# A nanobody against a cyanobacterial nucleotidyltransferase

Our target is a nucleotidyltransferase from Cyanobacteriota, possibly one domain of it: MSSRTWKLRVRDILIAIESIRQRTSGLTYEAFSKNETLVDSILYKYVVIGEAARQIPEEIQKLAPDVPWRLMNDIRNVIAHEYFQVRLDIVWQGIHEELPLLVEPLQHLLESEAED

Our starting nanobody, numbered sequentially along the chain: EVQLQASGGGLVQAGGSLRLSCAASGRLSRFRADAWFRQAPGKEREFVTAIAWRGGYTSYTDSVKGRFTISRDNAKNTVYLEMNSLKPEDTAVYYCATGQSFFGLSVDPENYYYYWGQGTQVTVSS

Structure prediction before any mutation:
């Protein structure tokens, strides 16, 4: 069965990253950390990223080896395990230092002619 | 592929200090995290500390907080463990490992660290 569903999943990741950027744009860490509803919505977007990544075939994941696929595949379990001990300063750093780095390799992956 | 070489172990008296080094070579991820684990005789290997290369976030197991410090030297591609106020229970083989950090959230150690050094012995005598 041939499918292009993995490209849809990559787009789902990119949309979630952009949503996180939009929701945190212009905020200070203090404003972010005191907004429980915002924090919860960001963590949900991370779950969406992890679920989408899990649906991308390993053969496709290997075409973007710089992307942390193994951790992304487990992101729901990571967040659930750490939810009550989540360090918001680290989440804030991840939003600004790590998430943007996913964009270029994922966009490049969408442009690939990899078998579906 | 990443290759890791740990060094700097030795014999030291309780209360003393040691500095461990872990030199990395090979292909380095932008999402790299480096960690130190240790294994005492007859015990399971346990997490000690980790550092994410992006953002500089660090994590420590409770028993070493305030005594151990992880750091990195980007120019040498090397991670260090400064161990102060050493105790006999710190006696172990210390392993460095590298893997991927995302948020620095996971410290469940062995599932997210893909490459391991050979270890260096630290012995703390009373």
């Amino acid at each position: 069965m041939s499918s292009r569903t993995w490209k849809l999943r990559v787009r789902d990741i990119l949309i979630a990253i952009e949503s996180i950027r939009q929701r945190t744009s212009g905020l200070t860490y203090e404003a972010f950390s005191k907004n429980e509803t915002l924090v919860d919505s960001i963590l949900y977007k991370y779950v969406v990223i992890g679920e989408a990544a899990r649906q991308i075939p390993e053969e496709i994941q290997k075409l973007a080896p710089d992307v942390p696929w193994r951790l992304m595949n487990d992101i729901r379990n990571v967040i659930a395990h750490e939810y009550f001990q989540v360090r918001l300063d680290i989440v804030w750093q991840g939003i600004h230092e790590e998430l943007p780095l996913l964009v270029e390799p994922l966009q490049h992956l969408l442009e690939s002619e990899a078998e579906d | 592929e990443v290759q890791l070489q740990a060094s700097g172990g030795g014999l030291v008296q309780a209360g003393g200090s040691l500095r461990l080094s872990c030199a990395a070579s090979g292909r380095l991820s932008r999402f790299r995290a480096d960690a130190w684990f240790r294994q005492a005789p007859g015990k399971e290997r346990e997490f000690v500390t980790a550092i994410a290369w992006r953002g500089g976030y660090t994590s420590y197991t409770d028993s070493v907080k305030g005594r151990f410090t992880i750091s990195r030297d980007n120019a040498k591609n090397t991670v260090y463990l400064e161990m102060n106020s050493l105790k006999p229970e710190d006696t172990a083989v210390y392993y460095c490992a590298t893997g991927q950090s995302f948020f620095g959230l996971s410290v469940d150690p062995e599932n997210y660290y893909y490459y391991w050094g050979q270890g260096t012995q630290v012995t703390v005598s009373s």

All the structures and binding effects here are computed predictions, not measurements.

## p.Ser101Asn/p.Phe102Pro/p.Phe103Tyr/p.Asn111Phe

These CDR3 swaps are predicted to impair binding relative to the parent sequence, our best design so far. In the parent, binder Phe102 sits among target Pro68, Leu71, Ile75, Leu99 and Leu102, while Phe103 rests against target Tyr46. The candidate has no reliable pose. Proline may underfill that hydrophobic patch, but we cannot single out one swap.

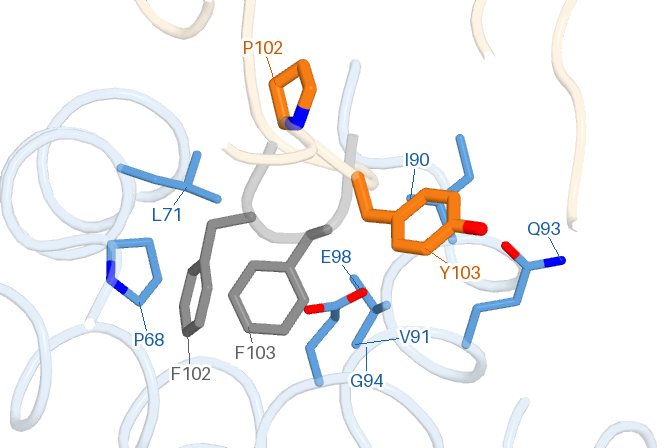
Binder p.Phe102Pro/p.Phe103Tyr near target Pro68, Leu71 and Glu98, with old side chains gray, new ones orange and target residues blue. Throughout, dashed lines are the polar contacts of just the one model drawn; the text goes by what most predictions agree on, which may be fewer bonds.

## p.Leu105Asp

The predicted effect is negative. Binder Leu105, in CDR3, lies against target Val78, and with aspartate the placement becomes uncertain. A carboxylate probably gives up too much hydration beside that nonpolar side chain.

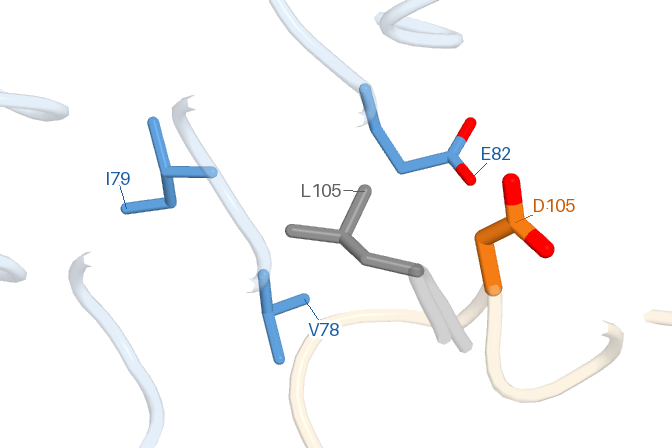
Binder p.Leu105Asp, overlaid on the parent's pose, near target Val78, Ile79 and Glu82.

## p.Ser29Phe

The calculation disfavors this CDR1 swap. Binder Ser29 only grazes target Asp66, yet phenylalanine leaves us without a dependable pose. So faint a contact does not explain the result.

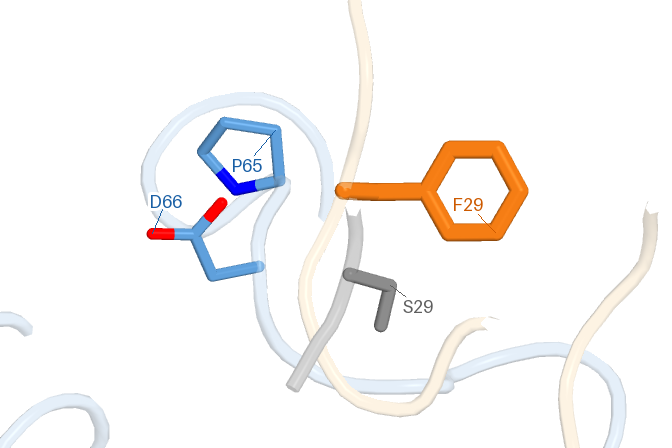
Binder p.Ser29Phe near target Pro65 and Asp66.

## p.Arg30Tyr/p.Phe31Leu/p.Thr58Ser/p.Ser101Asn

This candidate is inferior by the score. Of the binder residues replaced, only Phe31 makes substantial contact, covering target Asp66, Pro68, Glu98, Leu101 and Leu102. With no convincing pose afterward, the cause stays open, and we keep the starting sequence.

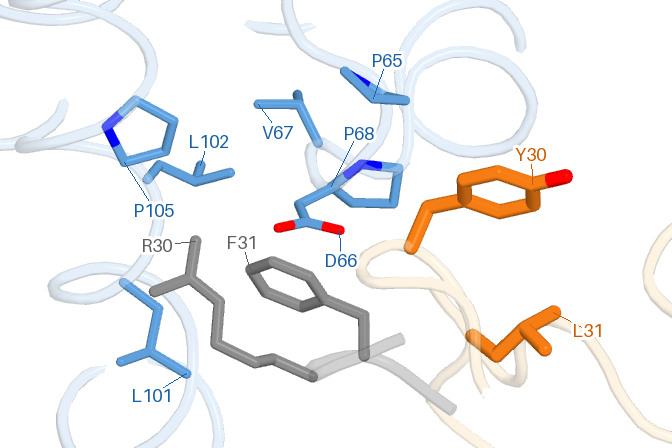
Binder p.Arg30Tyr/p.Phe31Leu, overlaid on the parent's pose, near target Asp66, Pro68 and Leu101.

## p.Ser29Phe/p.Phe31Leu/p.Phe103Leu/p.Ser106Tyr

Here the predicted effect is positive, and all four swaps enter the parent sequence. Binder Leu31 keeps the old ring's packing except against target Asp66. Binder Leu103 gives up target Gly94 but retains Tyr46 and a backbone hydrogen bond to Glu98. Leucine thus seems sufficient at both sites.

Binder Phe29 merely brushes target Pro65, and binder Tyr106 has no lasting contact. Notice that p.Ser29Phe is disfavored alone: context may matter, and no individual swap earns the credit.

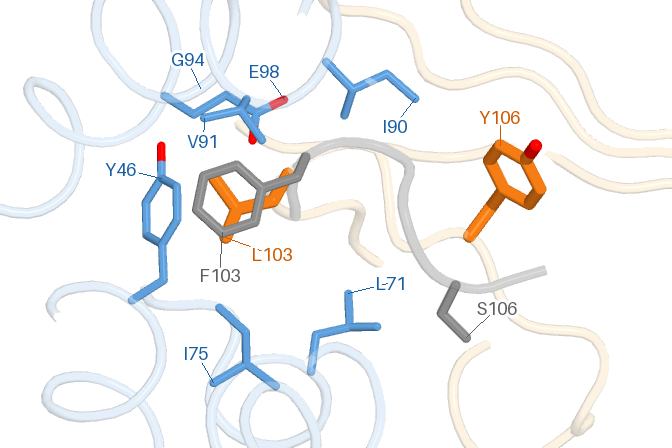
Binder p.Phe103Leu/p.Ser106Tyr near target Tyr46, Leu71 and Glu98.

## p.Phe29Trp/p.Leu31Met/p.Tyr57Phe/p.Phe102Met

Together, these are predicted to impair binding. Binder positions 29 and 57 keep their contacts, while Met31 lets go of target Glu98. The biggest change is at binder 102, where phenylalanine nestles among target Pro68, Leu71, Met72, Ile75 and Leu102, but methionine only skims Leu71 and Glu98. Binder Leu103 also shifts from target Tyr46 to Leu71. A flexible chain may be a poor substitute for the broad ring.

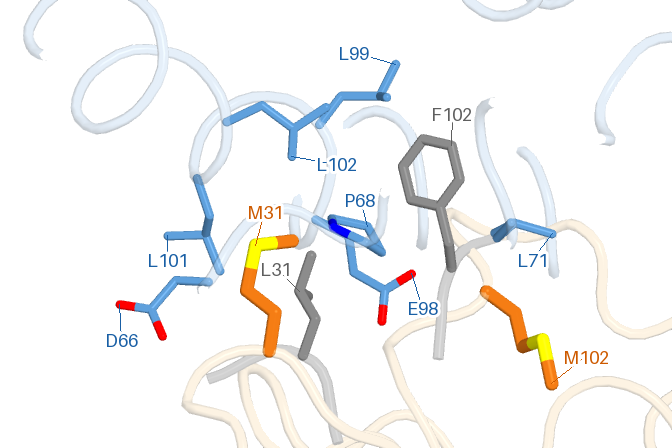
Binder p.Leu31Met/p.Phe102Met near target Pro68, Leu71 and Leu102.

## p.Arg30Gln/p.Gly55Ser/p.Gly104Arg/p.Leu105Ser

This combination is strongly disfavored by the calculation and yields no trustworthy pose. The parent's Leu105 packs against target Ile75 and Val78, while the other three residues touch only lightly. Losing that hydrophobic side chain could contribute, as could crowding from arginine at binder 104.

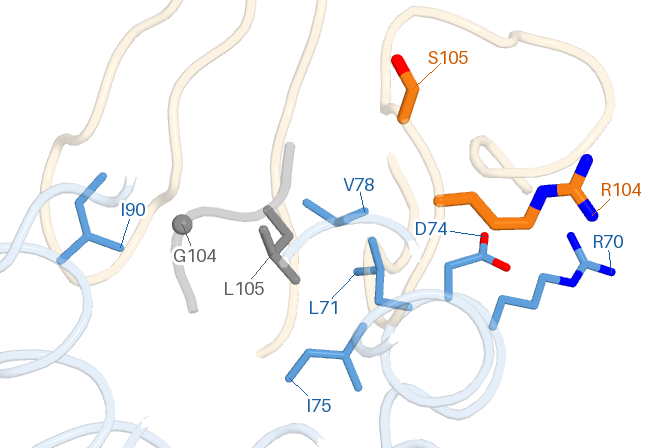
Binder p.Gly104Arg/p.Leu105Ser, overlaid on the parent's pose, near target Ile75, Val78 and Ile90.

## p.Gly104Tyr

The predicted effect is strongly negative. Binder Gly104, in CDR3, makes glancing contact with target Ile90 and Glu98, and with tyrosine no pose is credible. Perhaps there is no room for the ring, or the loop needs a backbone shape that glycine adopts most easily.

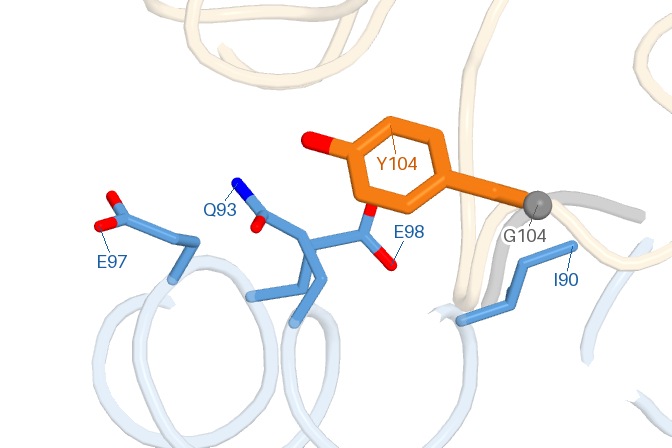
Binder p.Gly104Tyr near target Ile90, Gln93 and Glu98.

## p.Phe29Val/p.Leu103Tyr

By the score, this pair is far inferior. Binder Phe29 is peripheral, whereas Leu103 engages target Tyr46 and Glu98, and the candidate cannot be placed with confidence. Tyrosine may bring a hydroxyl into nonpolar surroundings, though neither candidate carrying it at 103 tests it alone.

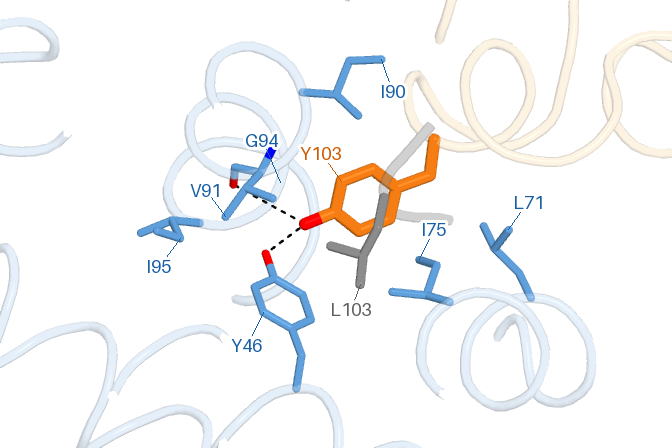
Binder p.Leu103Tyr near target Tyr46, Ile75 and Val91.

## p.Ser101Ile

This CDR3 swap is predicted to impair binding. Binder Ser101 lightly touches target Pro68, Leu71 and Glu98, while isoleucine presses against Glu98, an awkward partner for a hydrocarbon. Binder Gln100 gains hydrogen bonds to the backbone of target Asp66 and Val67, but binder Arg54 loses its packing on target Leu101. The added bulk may displace neighbors for no net benefit.

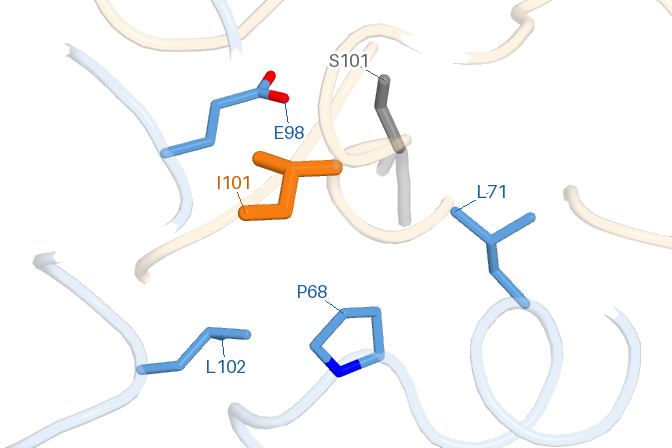
Binder p.Ser101Ile near target Pro68, Leu71 and Glu98.

## p.Gly55Thr/p.Gly56Ser

The calculation favors this CDR2 pair, so both swaps are carried forward. Where binder Gly55 scarcely reaches the target, threonine packs against its Gln93, Glu97 and Glu98. A small side chain with a hydroxyl plausibly suits this polar surface. Binder Ser56 makes no persistent contact, though it could shape the loop.

Elsewhere, binder Arg54 gains a salt bridge and a backbone hydrogen bond with target Glu97, and binder Arg27 pairs with target Asp66. Binder Tyr57 releases target Gln93.

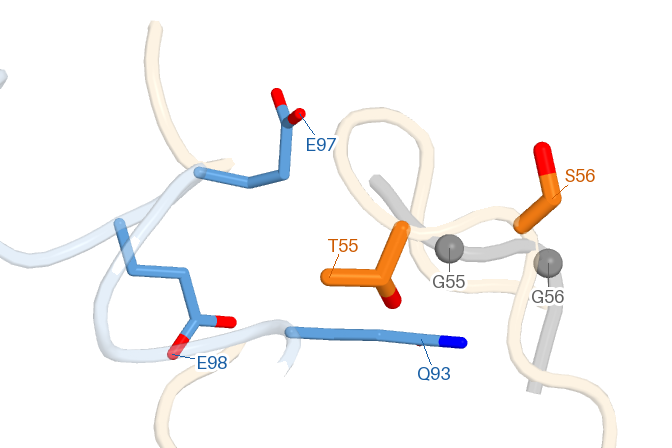
Binder p.Gly55Thr/p.Gly56Ser near target Gln93, Glu97 and Glu98.

## p.Arg54Tyr

We get a large negative predicted effect. Binder Arg54 offers a charged tip to target Glu97 and a long stem that can lie against target Leu101. Tyrosine only grazes Glu97, losing the salt bridge, hydrogen bond and packing. Those losses probably outweigh a new contact between binder Arg30 and target Asp66.

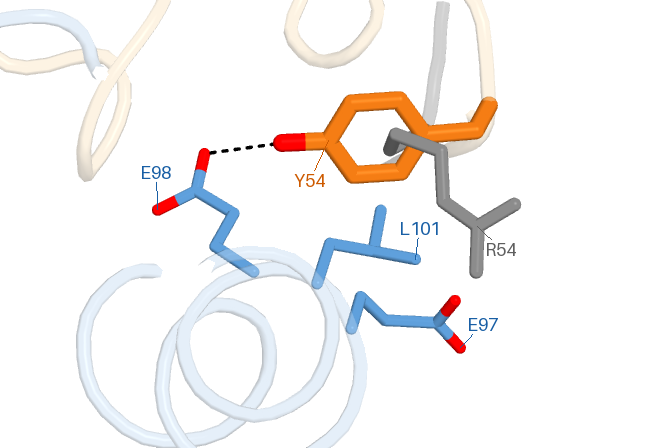
Binder p.Arg54Tyr near target Glu97, Glu98 and Leu101.

## p.Leu103Trp

This candidate is inferior by the score. Binder Leu103 contacts target Tyr46, Ile75 and Val91. Tryptophan keeps these and the backbone bond to Glu98, and adds target Leu43, Val78, Ile79 and Val86. Binder Tyr57 also gains contacts with target Asp89 and Gln93, but binder Arg27 loses its salt bridge to target Asp66. The large ring may shift the whole nanobody, so more contact need not mean a better fit.

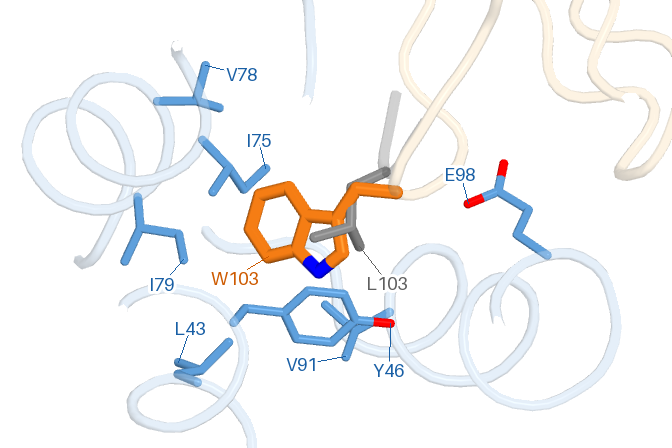
Binder p.Leu103Trp near target Leu43, Tyr46, Ile75 and Val91.

## p.Phe102Tyr/p.Gly104Gln

These swaps are predicted to impair binding severely, and no reliable pose emerges. Binder Phe102 is surrounded by mostly nonpolar target residues, including Leu71, Met72 and Leu99, where a hydroxyl could be costly. Glutamine also replaces the binder's glycine beside target Ile90. Either change could be responsible.

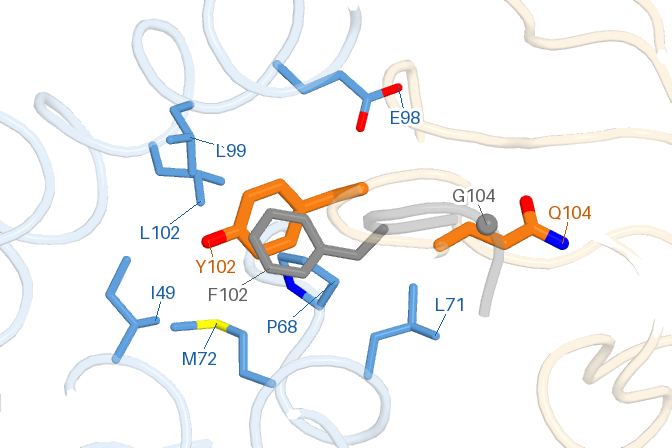
Binder p.Phe102Tyr/p.Gly104Gln near target Leu71, Met72 and Leu99.

## p.Arg27His/p.Leu31Tyr/p.Thr55Val/p.Ser101Lys

The calculation weighs heavily against this set. In the parent, Arg27 pairs with target Asp66, Leu31 rests on target Pro68 and Leu101, and Thr55 meets the polar patch around target Glu97. Histidine is usually uncharged, tyrosine and lysine add bulk, and valine lacks threonine's hydroxyl. Without a dependable pose, we cannot separate these effects.

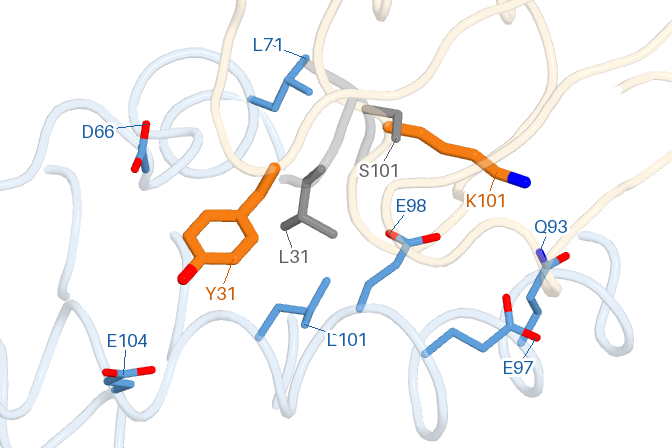
Binder p.Leu31Tyr/p.Ser101Lys near target Asp66, Glu98 and Leu101.

## p.Phe102Arg

This swap is far inferior by the score. Binder Phe102 fills the patch lined by target Tyr46, Pro68, Leu71, Met72, Ile75, Leu99 and Leu102, and with arginine the pose becomes uncertain. Although target Glu98 is close, burying a charge here probably costs more than any pairing could return.

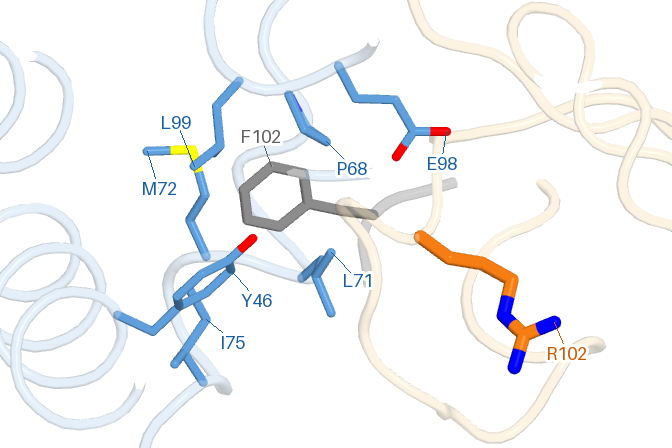
Binder p.Phe102Arg near target Tyr46, Leu71, Ile75 and Glu98.

## p.Arg27Lys/p.Phe29Tyr/p.Gly104Pro/p.Leu105Glu

The predicted effect is markedly negative, with no credible placement. The binder's CDR1 swaps are conservative, but in CDR3 proline constrains a formerly flexible backbone, and glutamate replaces the leucine lying on target Ile75 and Val78. Earlier single swaps make those CDR3 positions the likelier causes.

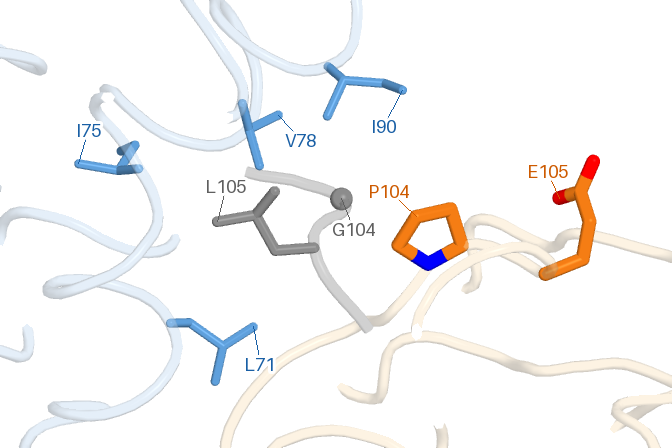
Binder p.Gly104Pro/p.Leu105Glu, overlaid on the parent's pose, near target Ile75, Val78 and Ile90.

## p.Pro109Asp

This CDR3 swap is predicted to improve binding, and we keep it. Neither proline nor aspartate at binder 109 holds any steady contact with the target. However, binder Tyr106 now packs against target Leu71 and Asp74, while binder Arg54 loses its backbone hydrogen bond to target Glu97. The benefit looks indirect: replacing proline may let the loop settle differently.

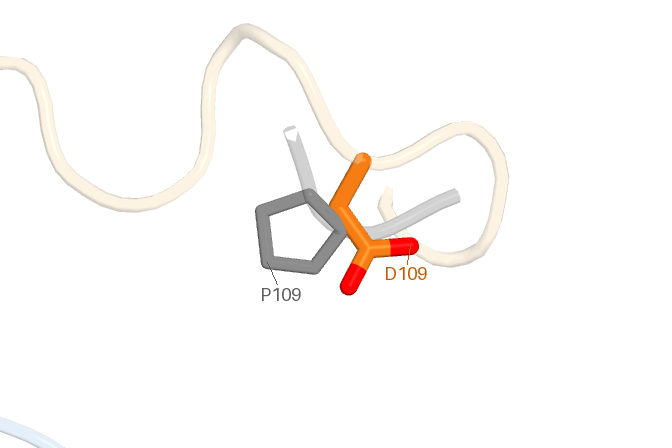
Binder p.Pro109Asp, with no target residue near enough to be drawn.

## What this target wants from a binder

The best design carries p.Ser29Phe/p.Phe31Leu/p.Gly55Thr/p.Gly56Ser/p.Phe103Leu/p.Ser106Tyr/p.Pro109Asp. The calculation strongly favors it over the start and models its interface with confidence.

Here is its sequence: EVQLQASGGGLVQAGGSLRLSCAASGRLFRLRADAWFRQAPGKEREFVTAIAWRTSYTSYTDSVKGRFTISRDNAKNTVYLEMNSLKPEDTAVYYCATGQSFLGLYVDDENYYYYWGQGTQVTVSS

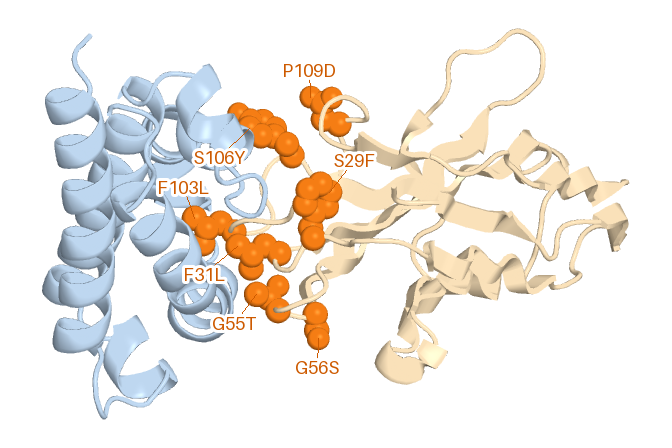
The whole final complex, with the target pale blue, the binder pale orange and side chains that differ from the start as orange spheres.

The predictions favor a hydrophobic center supplied by CDR3. They prefer phenylalanine at binder 102, in the patch around target Leu71, Ile75 and Leu99. They support leucine at binder 103 against target Tyr46, with its backbone bonded to Glu98, and leucine at binder 105 against target Val78. Binder Tyr106 and Tyr112 cover target Leu71 and Asp74, and binder Gln100 and Asn111 add hydrogen bonds involving the backbone. From the other loops, binder Leu31 rests on target Pro68 and Leu101, and binder Tyr57 on target Ile90.

Around that center, the predictions favor positive charges facing acids: binder Arg27, Arg30 and Arg54 pair with target Asp66, Glu104 and Glu97, respectively. Only Arg54 is tested alone. They also favor the Thr55 and Ser56 pair in CDR2, and aspartate over proline at binder 109, away from the contact surface.

What the predictions discourage is charge at binder 102 or 105, loss of arginine at 54, tryptophan at 103, and added bulk at 101 or 104, where serine and glycine remain the preferred residues.